# Design review: a minibinder against putative esterase SSO2140

The target is the putative esterase SSO2140 from Saccharolobus solfataricus.

Target sequence: MEDPIKAIEEIFKKADQIFKFLDVKVINLEKGRAVVEIPYKEEFTRRGGVLHGGIIMSAIDITGGLAALTVNDAMDQVTQELKINFLEPMYKGPFTIEGKVLRKGSTVIVVEIEFKDADGKLGAKAIGSWYILRTKVQAK

Starting binder sequence: MHVREEKKKNYTLRAVITKKEFILRIKKKPNKRVDLEEAEKTFSKLLLEVIKAEKRKISEDDMFLLFLLIKVVVRLAADNYDKDVDIEYVIKR

All structures and effects on binding here are a prediction model's estimates, presumably reasonable but not measured.

## Helix 2 and the neighbouring strand

Step 1. The K71I/Y89V variant of the binder is predicted to lose affinity, so the starting design remains the reference, the best design so far. On binder helix 2, K71 rests against target L69 and hydrogen-bonds to the backbone of target A74, a bond the isoleucine side chain cannot make. On strand 4, Y89 covers target M1, A7 and I11, while valine only grazes the last two. Either loss could account for the result.

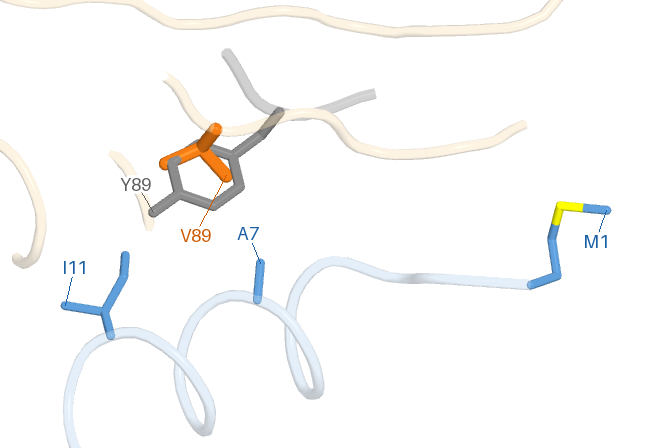
Y89V beside target M1, A7 and I11, with the old side chain gray, the new one orange and target residues blue. Each close-up shows one of several predicted models, with close polar atoms joined by dashes; only those that persist from model to model count as bonds in the text.

Step 2. All told, the R33Q/I91K variant is expected to bind more weakly and is dropped. The binder's loop residue R33 has only faint contacts to lose, with target Q138 and K140. Binder I91, on strand 4, sits against target D3 and P4, whereas lysine merely brushes target M1 and E2. Losing nonpolar cover over the proline is a plausible cost.

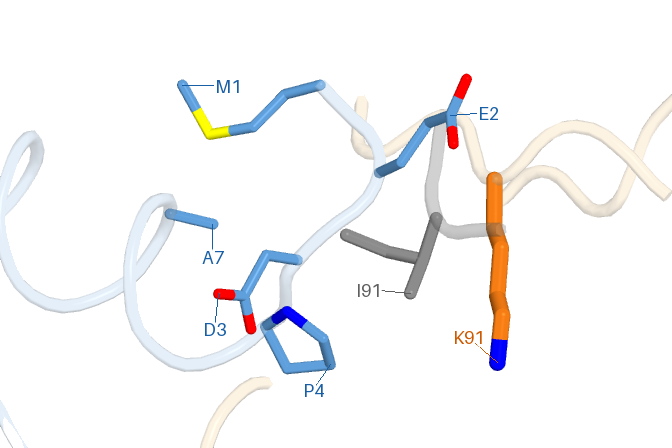
I91K at the target's N-terminus, with M1, E2, D3, P4 and A7.

Step 3. If F64M/L68M/I91H is introduced, predicted binding weakens greatly. In the reference, F64 on helix 2 lies against target E30, K31 and T70, and L68 meets target I8, L29, L69 and T70. Both become flexible methionines as position 91 turns more polar. The variant cannot be placed reliably on the target, so no new contacts explain the loss.

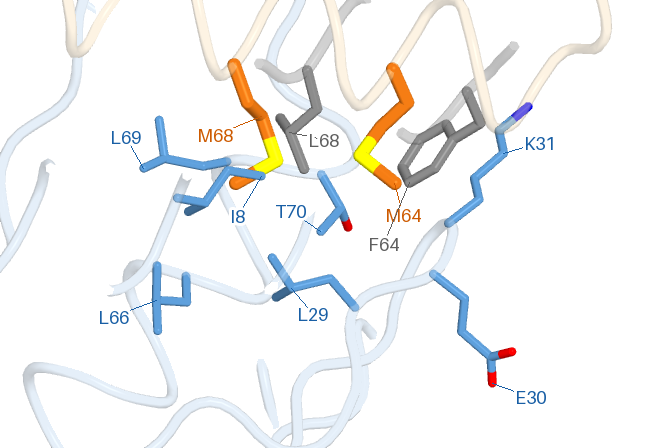
L68M and F64M with target I8, L29, E30, K31, L69 and T70.

Step 4. The R75M/Y89K variant suffers a large loss of predicted affinity. On helix 2, binder R75 forms a salt bridge with target D76 and hydrogen-bonds to the backbone of target M75 and V137. Methionine simply leans on target M75 and D76. Binder K89 finds no lasting partner, and the whole binder shifts, separating its L65 from target L29 and its L69 from target P4.

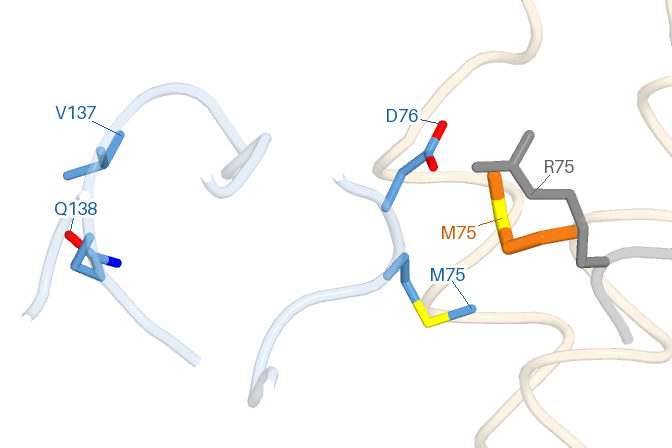
R75M near target M75, D76, V137 and Q138.

Step 5. Overall, the F64R/K71I/V73L variant, altered only on helix 2, binds far more weakly in the model. Binder R64 keeps target K31 and bonds to the backbone of target T70, but lacks the ring's wider coverage. Binder I71 again gives up a backbone bond. Although L73 moves closer to target I11, binder L68 loses target L29 and T70, which suggests a less well seated helix.

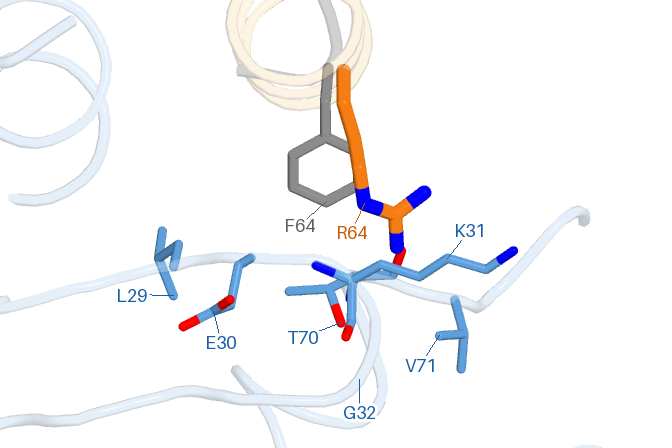
F64R among target L29, E30, K31 and T70.

Step 6. With R33N/R75M introduced, binding is predicted to improve slightly, and this variant becomes the reference. Binder N33 has no stable contact, and the new methionine only skims target M75, so the contacts do not explain the gain. The arginine's polar bonds appear dispensable, which points to Y89K, alone or in combination, as the trouble in step 4.

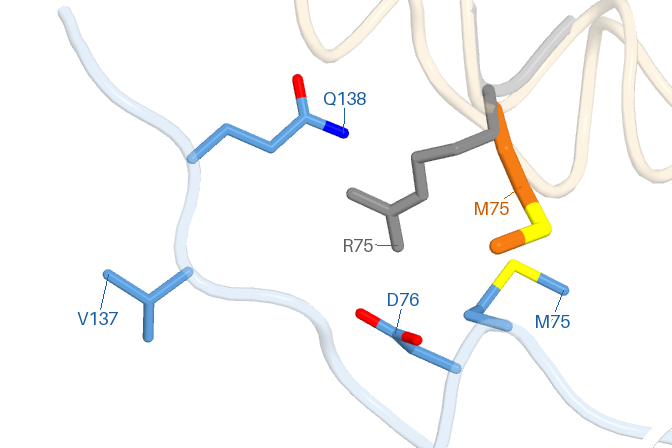
R75M facing target M75, D76, V137 and Q138.

## The hydrophobic centre

Step 7. The V72I/V90L variant loses predicted affinity. Binder V72, in the middle of helix 2, fits against target I8, I11 and F12. Isoleucine keeps these and adds target L69, but binder L65 loses target I5, and L68 loses target L29 and T70. The extra bulk may lever its neighbours away. On strand 4, V90L removes only glancing contacts with target M1 and E2, though its share is not isolated.

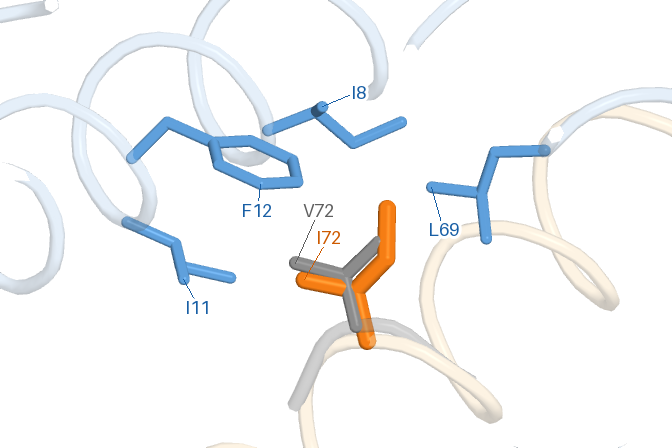
V72I against target I8, I11, F12 and L69.

Step 8. On balance, the L69V/Y81P variant is computed to bind more weakly. Binder L69 on helix 2 spans target P4, A7 and I8, and the shorter valine no longer reaches A7. In a binder loop, P81 trades the tyrosine's light touch on target K140 for contact with target A139. New contacts at the target's tail apparently fail to offset thinner central packing or the proline's constraint on the loop.

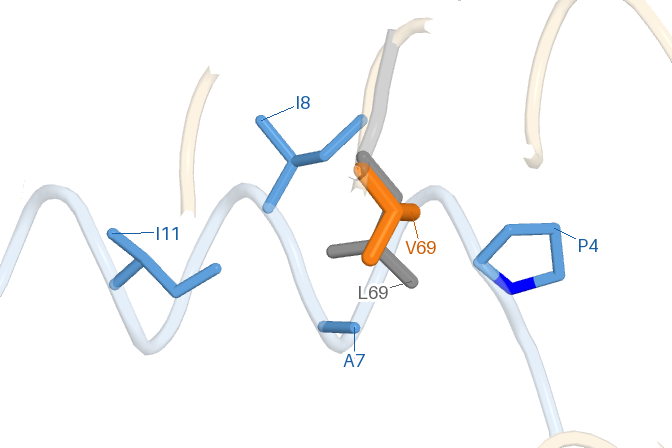
L69V beside target P4, A7, I8 and I11.

Step 9. If N33S/L68Y is introduced, binding is expected to stay about the same, and the reference stands. Binder Y68 retains the leucine's partners and adds a hydrogen bond to the backbone of target L66, while S33 just reaches target A139. The site seems to have room for a ring, without an evident benefit.

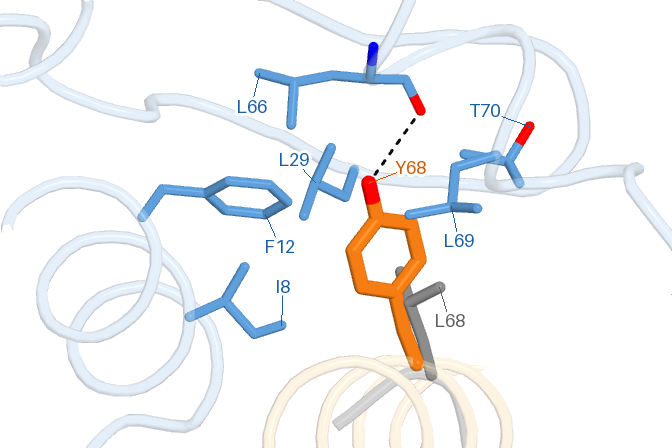
L68Y surrounded by target I8, F12, L29, L66, L69 and T70.

## Along the target's N-terminus and first helix

Step 10. The L36P/L76Y/I91F variant gains predicted affinity and becomes the reference. On helix 2, binder L76 meets only target I11, whereas tyrosine extends along the target helix to K14 and A15. A ring suits such a surface, where the lysine's aliphatic stem adjoins nonpolar residues. Binder F91 broadens its contact from target P4 to include M1, E2, D3 and A7. On helix 1, P36 keeps target M75 but loses K136. This step alone cannot divide the credit.

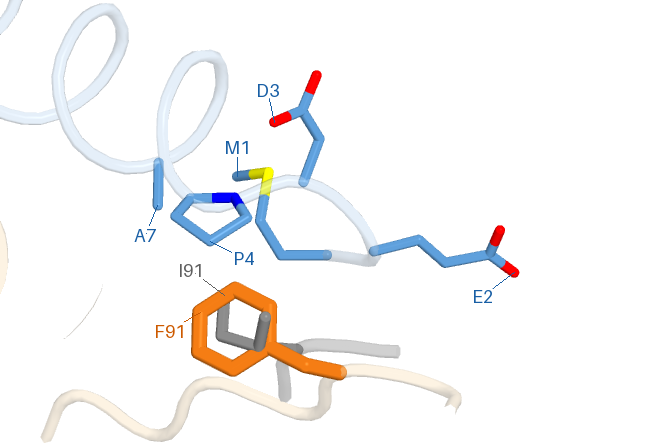
I91F with target M1, E2, D3, P4 and A7.

Step 11. All told, the E40L/V72K/V90D variant is predicted to bind more weakly. Binder L40 on helix 1 touches target M75 as the glutamate does, and D90 gains a backbone hydrogen bond with target M1. Binder K72 still meets target I11 and F12, but brings a charge into nonpolar surroundings, and neighbouring L68 loses target I8 and L29. That mismatch is the likeliest cause.

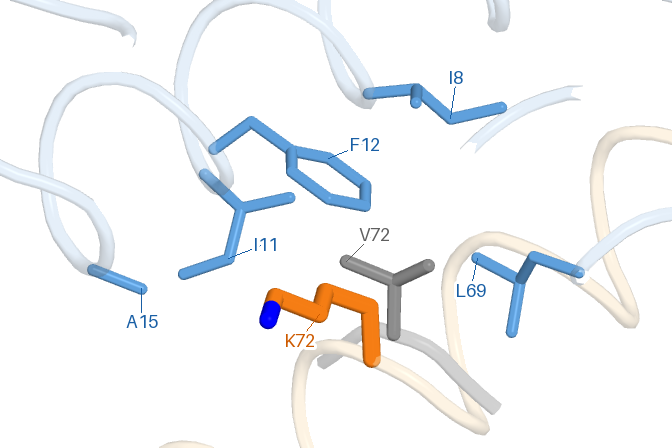
V72K among target I8, I11, F12, A15 and L69.

Step 12. Introducing K9E/V90K leaves modelled binding about the same, and neither mutation is kept. Binder position 9, in a loop, has no persistent target contact with either charge. Binder K90 only brushes target M1 and E2, consistent with a peripheral side chain.

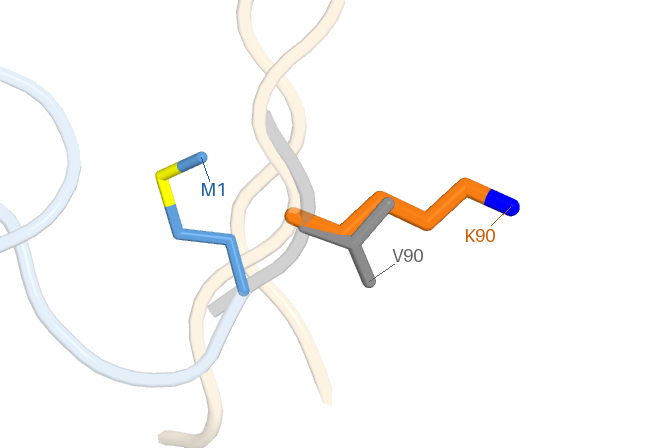
V90K near target M1.

Step 13. The V73M/F91I variant gains affinity in the prediction and becomes the reference. Both positions actually touch less: binder M73 only grazes target I11, and the restored I91 keeps target M1, D3 and P4 but gives up E2 and A7. Elsewhere, binder L69 regains target P4, V72 regains target I8, and binder M75 moves onto target L69. Better seating of helix 2 may explain the gain, and the phenylalanine from step 10 is evidently not required.

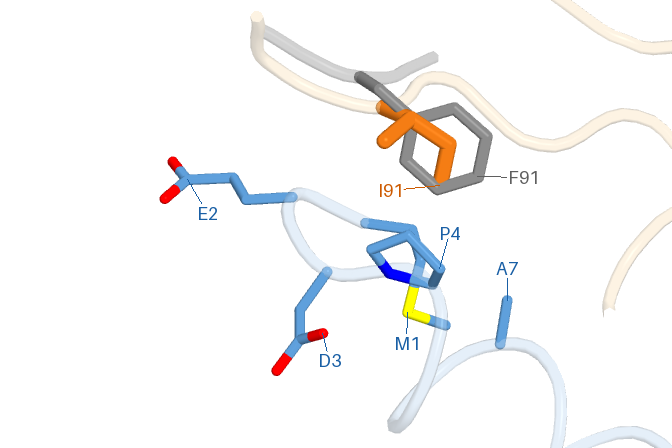
F91I alongside target M1, E2, D3, P4 and A7.

## The flanks of the interface

Step 14. Taken as a whole, the P36L/E40M variant is predicted to bind about as well as the reference, which stays. Both helix 1 positions keep their partners: target M75 and K136 for position 36, and target M75 for position 40. This flank appears to accept quite different side chains.

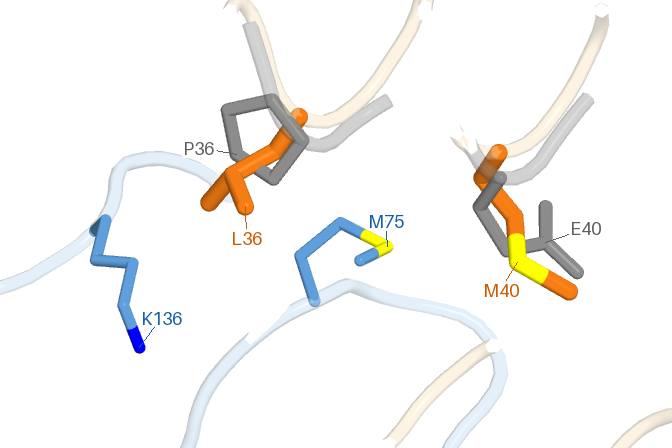
P36L and E40M beside target M75 and K136.

Step 15. If E40V/Y89R is introduced, binding is expected to weaken. Binder V40 still meets target M75. In the reference, Y89 lies across target A7, E10 and I11 and hydrogen-bonds to E10. Arginine keeps only A7 of these and forms a salt bridge with target E2, an exchange that does not appear to pay.

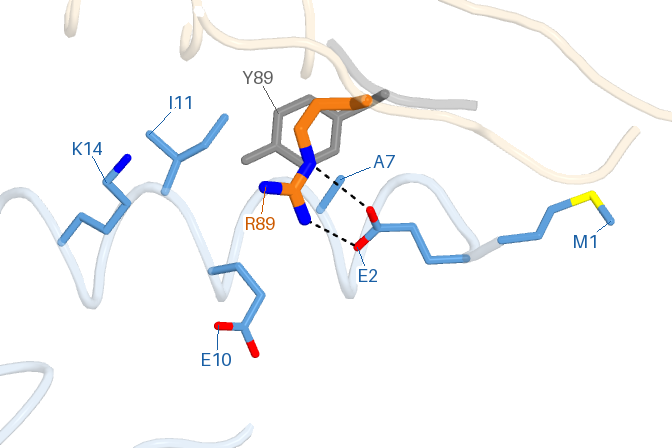
Y89R with target E2, A7, E10, I11 and K14.

Step 16. The E40Y/Y89E/V90K variant roughly keeps its predicted affinity and is not adopted. Binder E89 also retains only target A7, while Y40 rests on target M75. Binder K90 and K92 gain backbone hydrogen bonds with target E2, which may compensate for the missing ring. Tyrosine at 89 is thus replaceable in at least one combination.

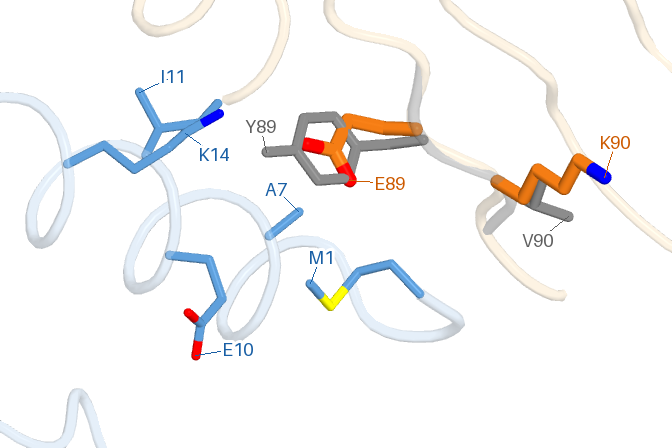
Y89E and V90K with target M1, A7, E10, I11 and K14.

Step 17. Overall, the P36G/F64A variant binds slightly more weakly in the model. Binder G36 hardly reaches target M75, and A64 loses the ring's contacts with target E30, K31 and T70. The small penalty suggests that removing F64 is not enough to explain the large losses in steps 3 and 5.

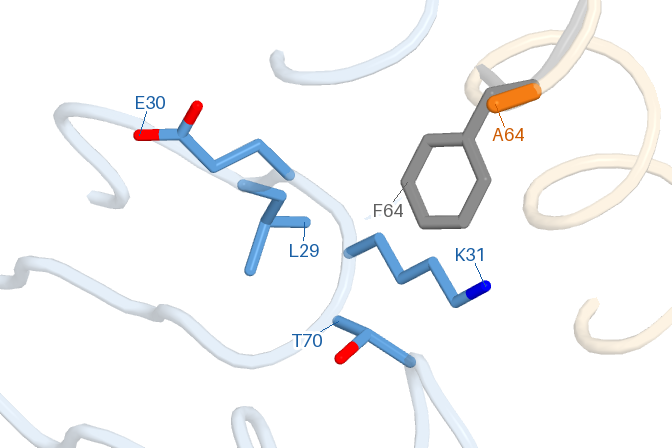
F64A opposite target L29, E30, K31 and T70.

Step 18. With P36E/Y76L introduced, predicted binding weakens. Binder E36 keeps the proline's partners and adds a salt bridge with target K136, while L76 retreats from target K14 and A15 to I11 alone. Binder K71 also loses its bond to the backbone of target N72. Together with step 10, this supports tyrosine at 76, although position 36 changes both times.

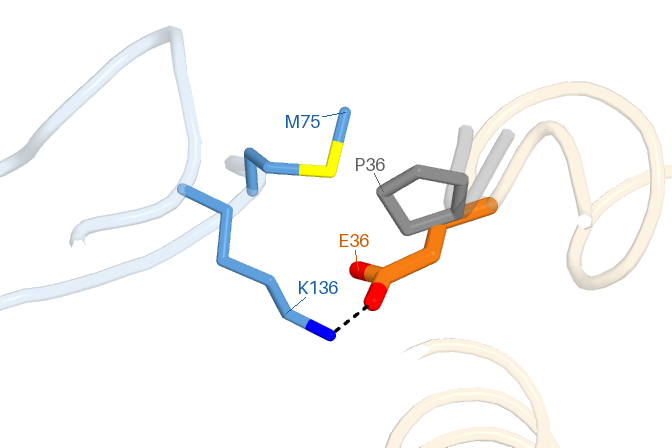
P36E next to target M75 and K136.

Step 19. The F64W/V90I variant is predicted to keep about the same affinity, leaving the reference in place. Binder W64 adds target L29 to the phenylalanine's partners, but binder L65 loses that same residue, so the larger ring may just redistribute packing. Binder I90 makes only light contact with target M1 and E2.

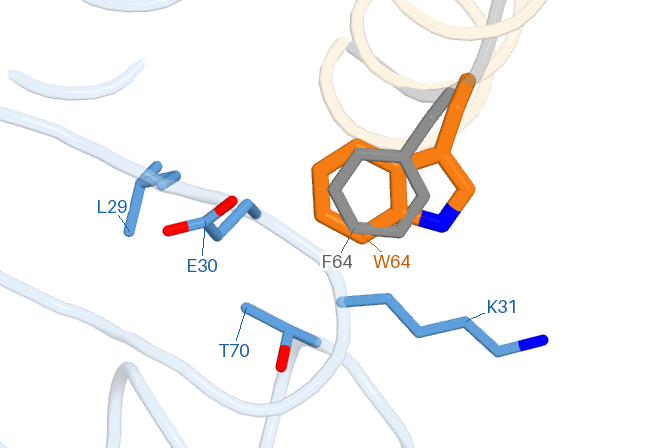
F64W against target L29, E30, K31 and T70.

## The whole interface

The best design of the series is the reference from step 13. It differs from the start by R33N/L36P/V73M/R75M/L76Y and is predicted to bind far better, with a confidently modelled interface.

Final binder sequence: MHVREEKKKNYTLRAVITKKEFILRIKKKPNKNVDPEEAEKTFSKLLLEVIKAEKRKISEDDMFLLFLLIKVMVMYAADNYDKDVDIEYVIKR

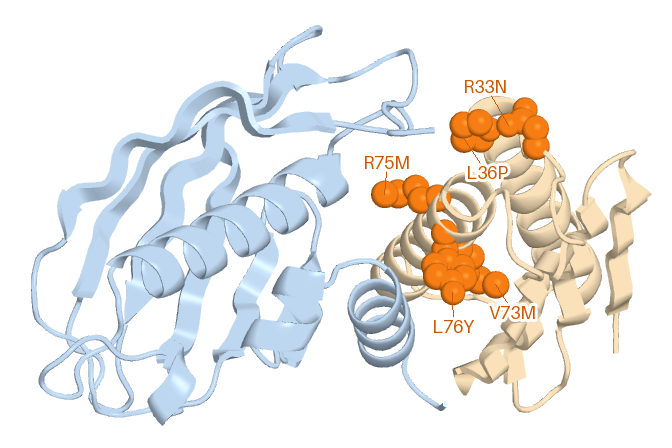
The final complex, with the target pale blue, the binder pale orange and side chains that differ from the start as orange spheres.

The predictions favor a nonpolar face on binder helix 2, where L65, L68, L69 and V72 cover the target's first helix and its L29, L69 and T70. Leucine is favored at binder position 69 and compact valine at 72, while 68 also accepts tyrosine. Aromatic residues suit the ends of this face: phenylalanine or tryptophan at 64, and tyrosine at 76 to reach target K14 and A15. Lysine at 71 supplies hydrogen bonds to the backbone of target N72 and A74. Methionines at binder 73 and 75 accompany predicted gains, though neither is tested alone.

On strand 4, the predictions favor a nonpolar residue at 91 over target P4, and tyrosine is the best-supported choice at 89. Binder positions 36, 40 and 90 look more permissive. The changes to avoid, all judged from combined mutations, are extra bulk or lysine at 72, a shorter side chain at 69, isoleucine at 71, valine at 89, and positive charge at 64, 89 or 91. Added salt bridges at the rim do not reliably improve predicted binding, and keeping helix 2 well seated appears to matter more.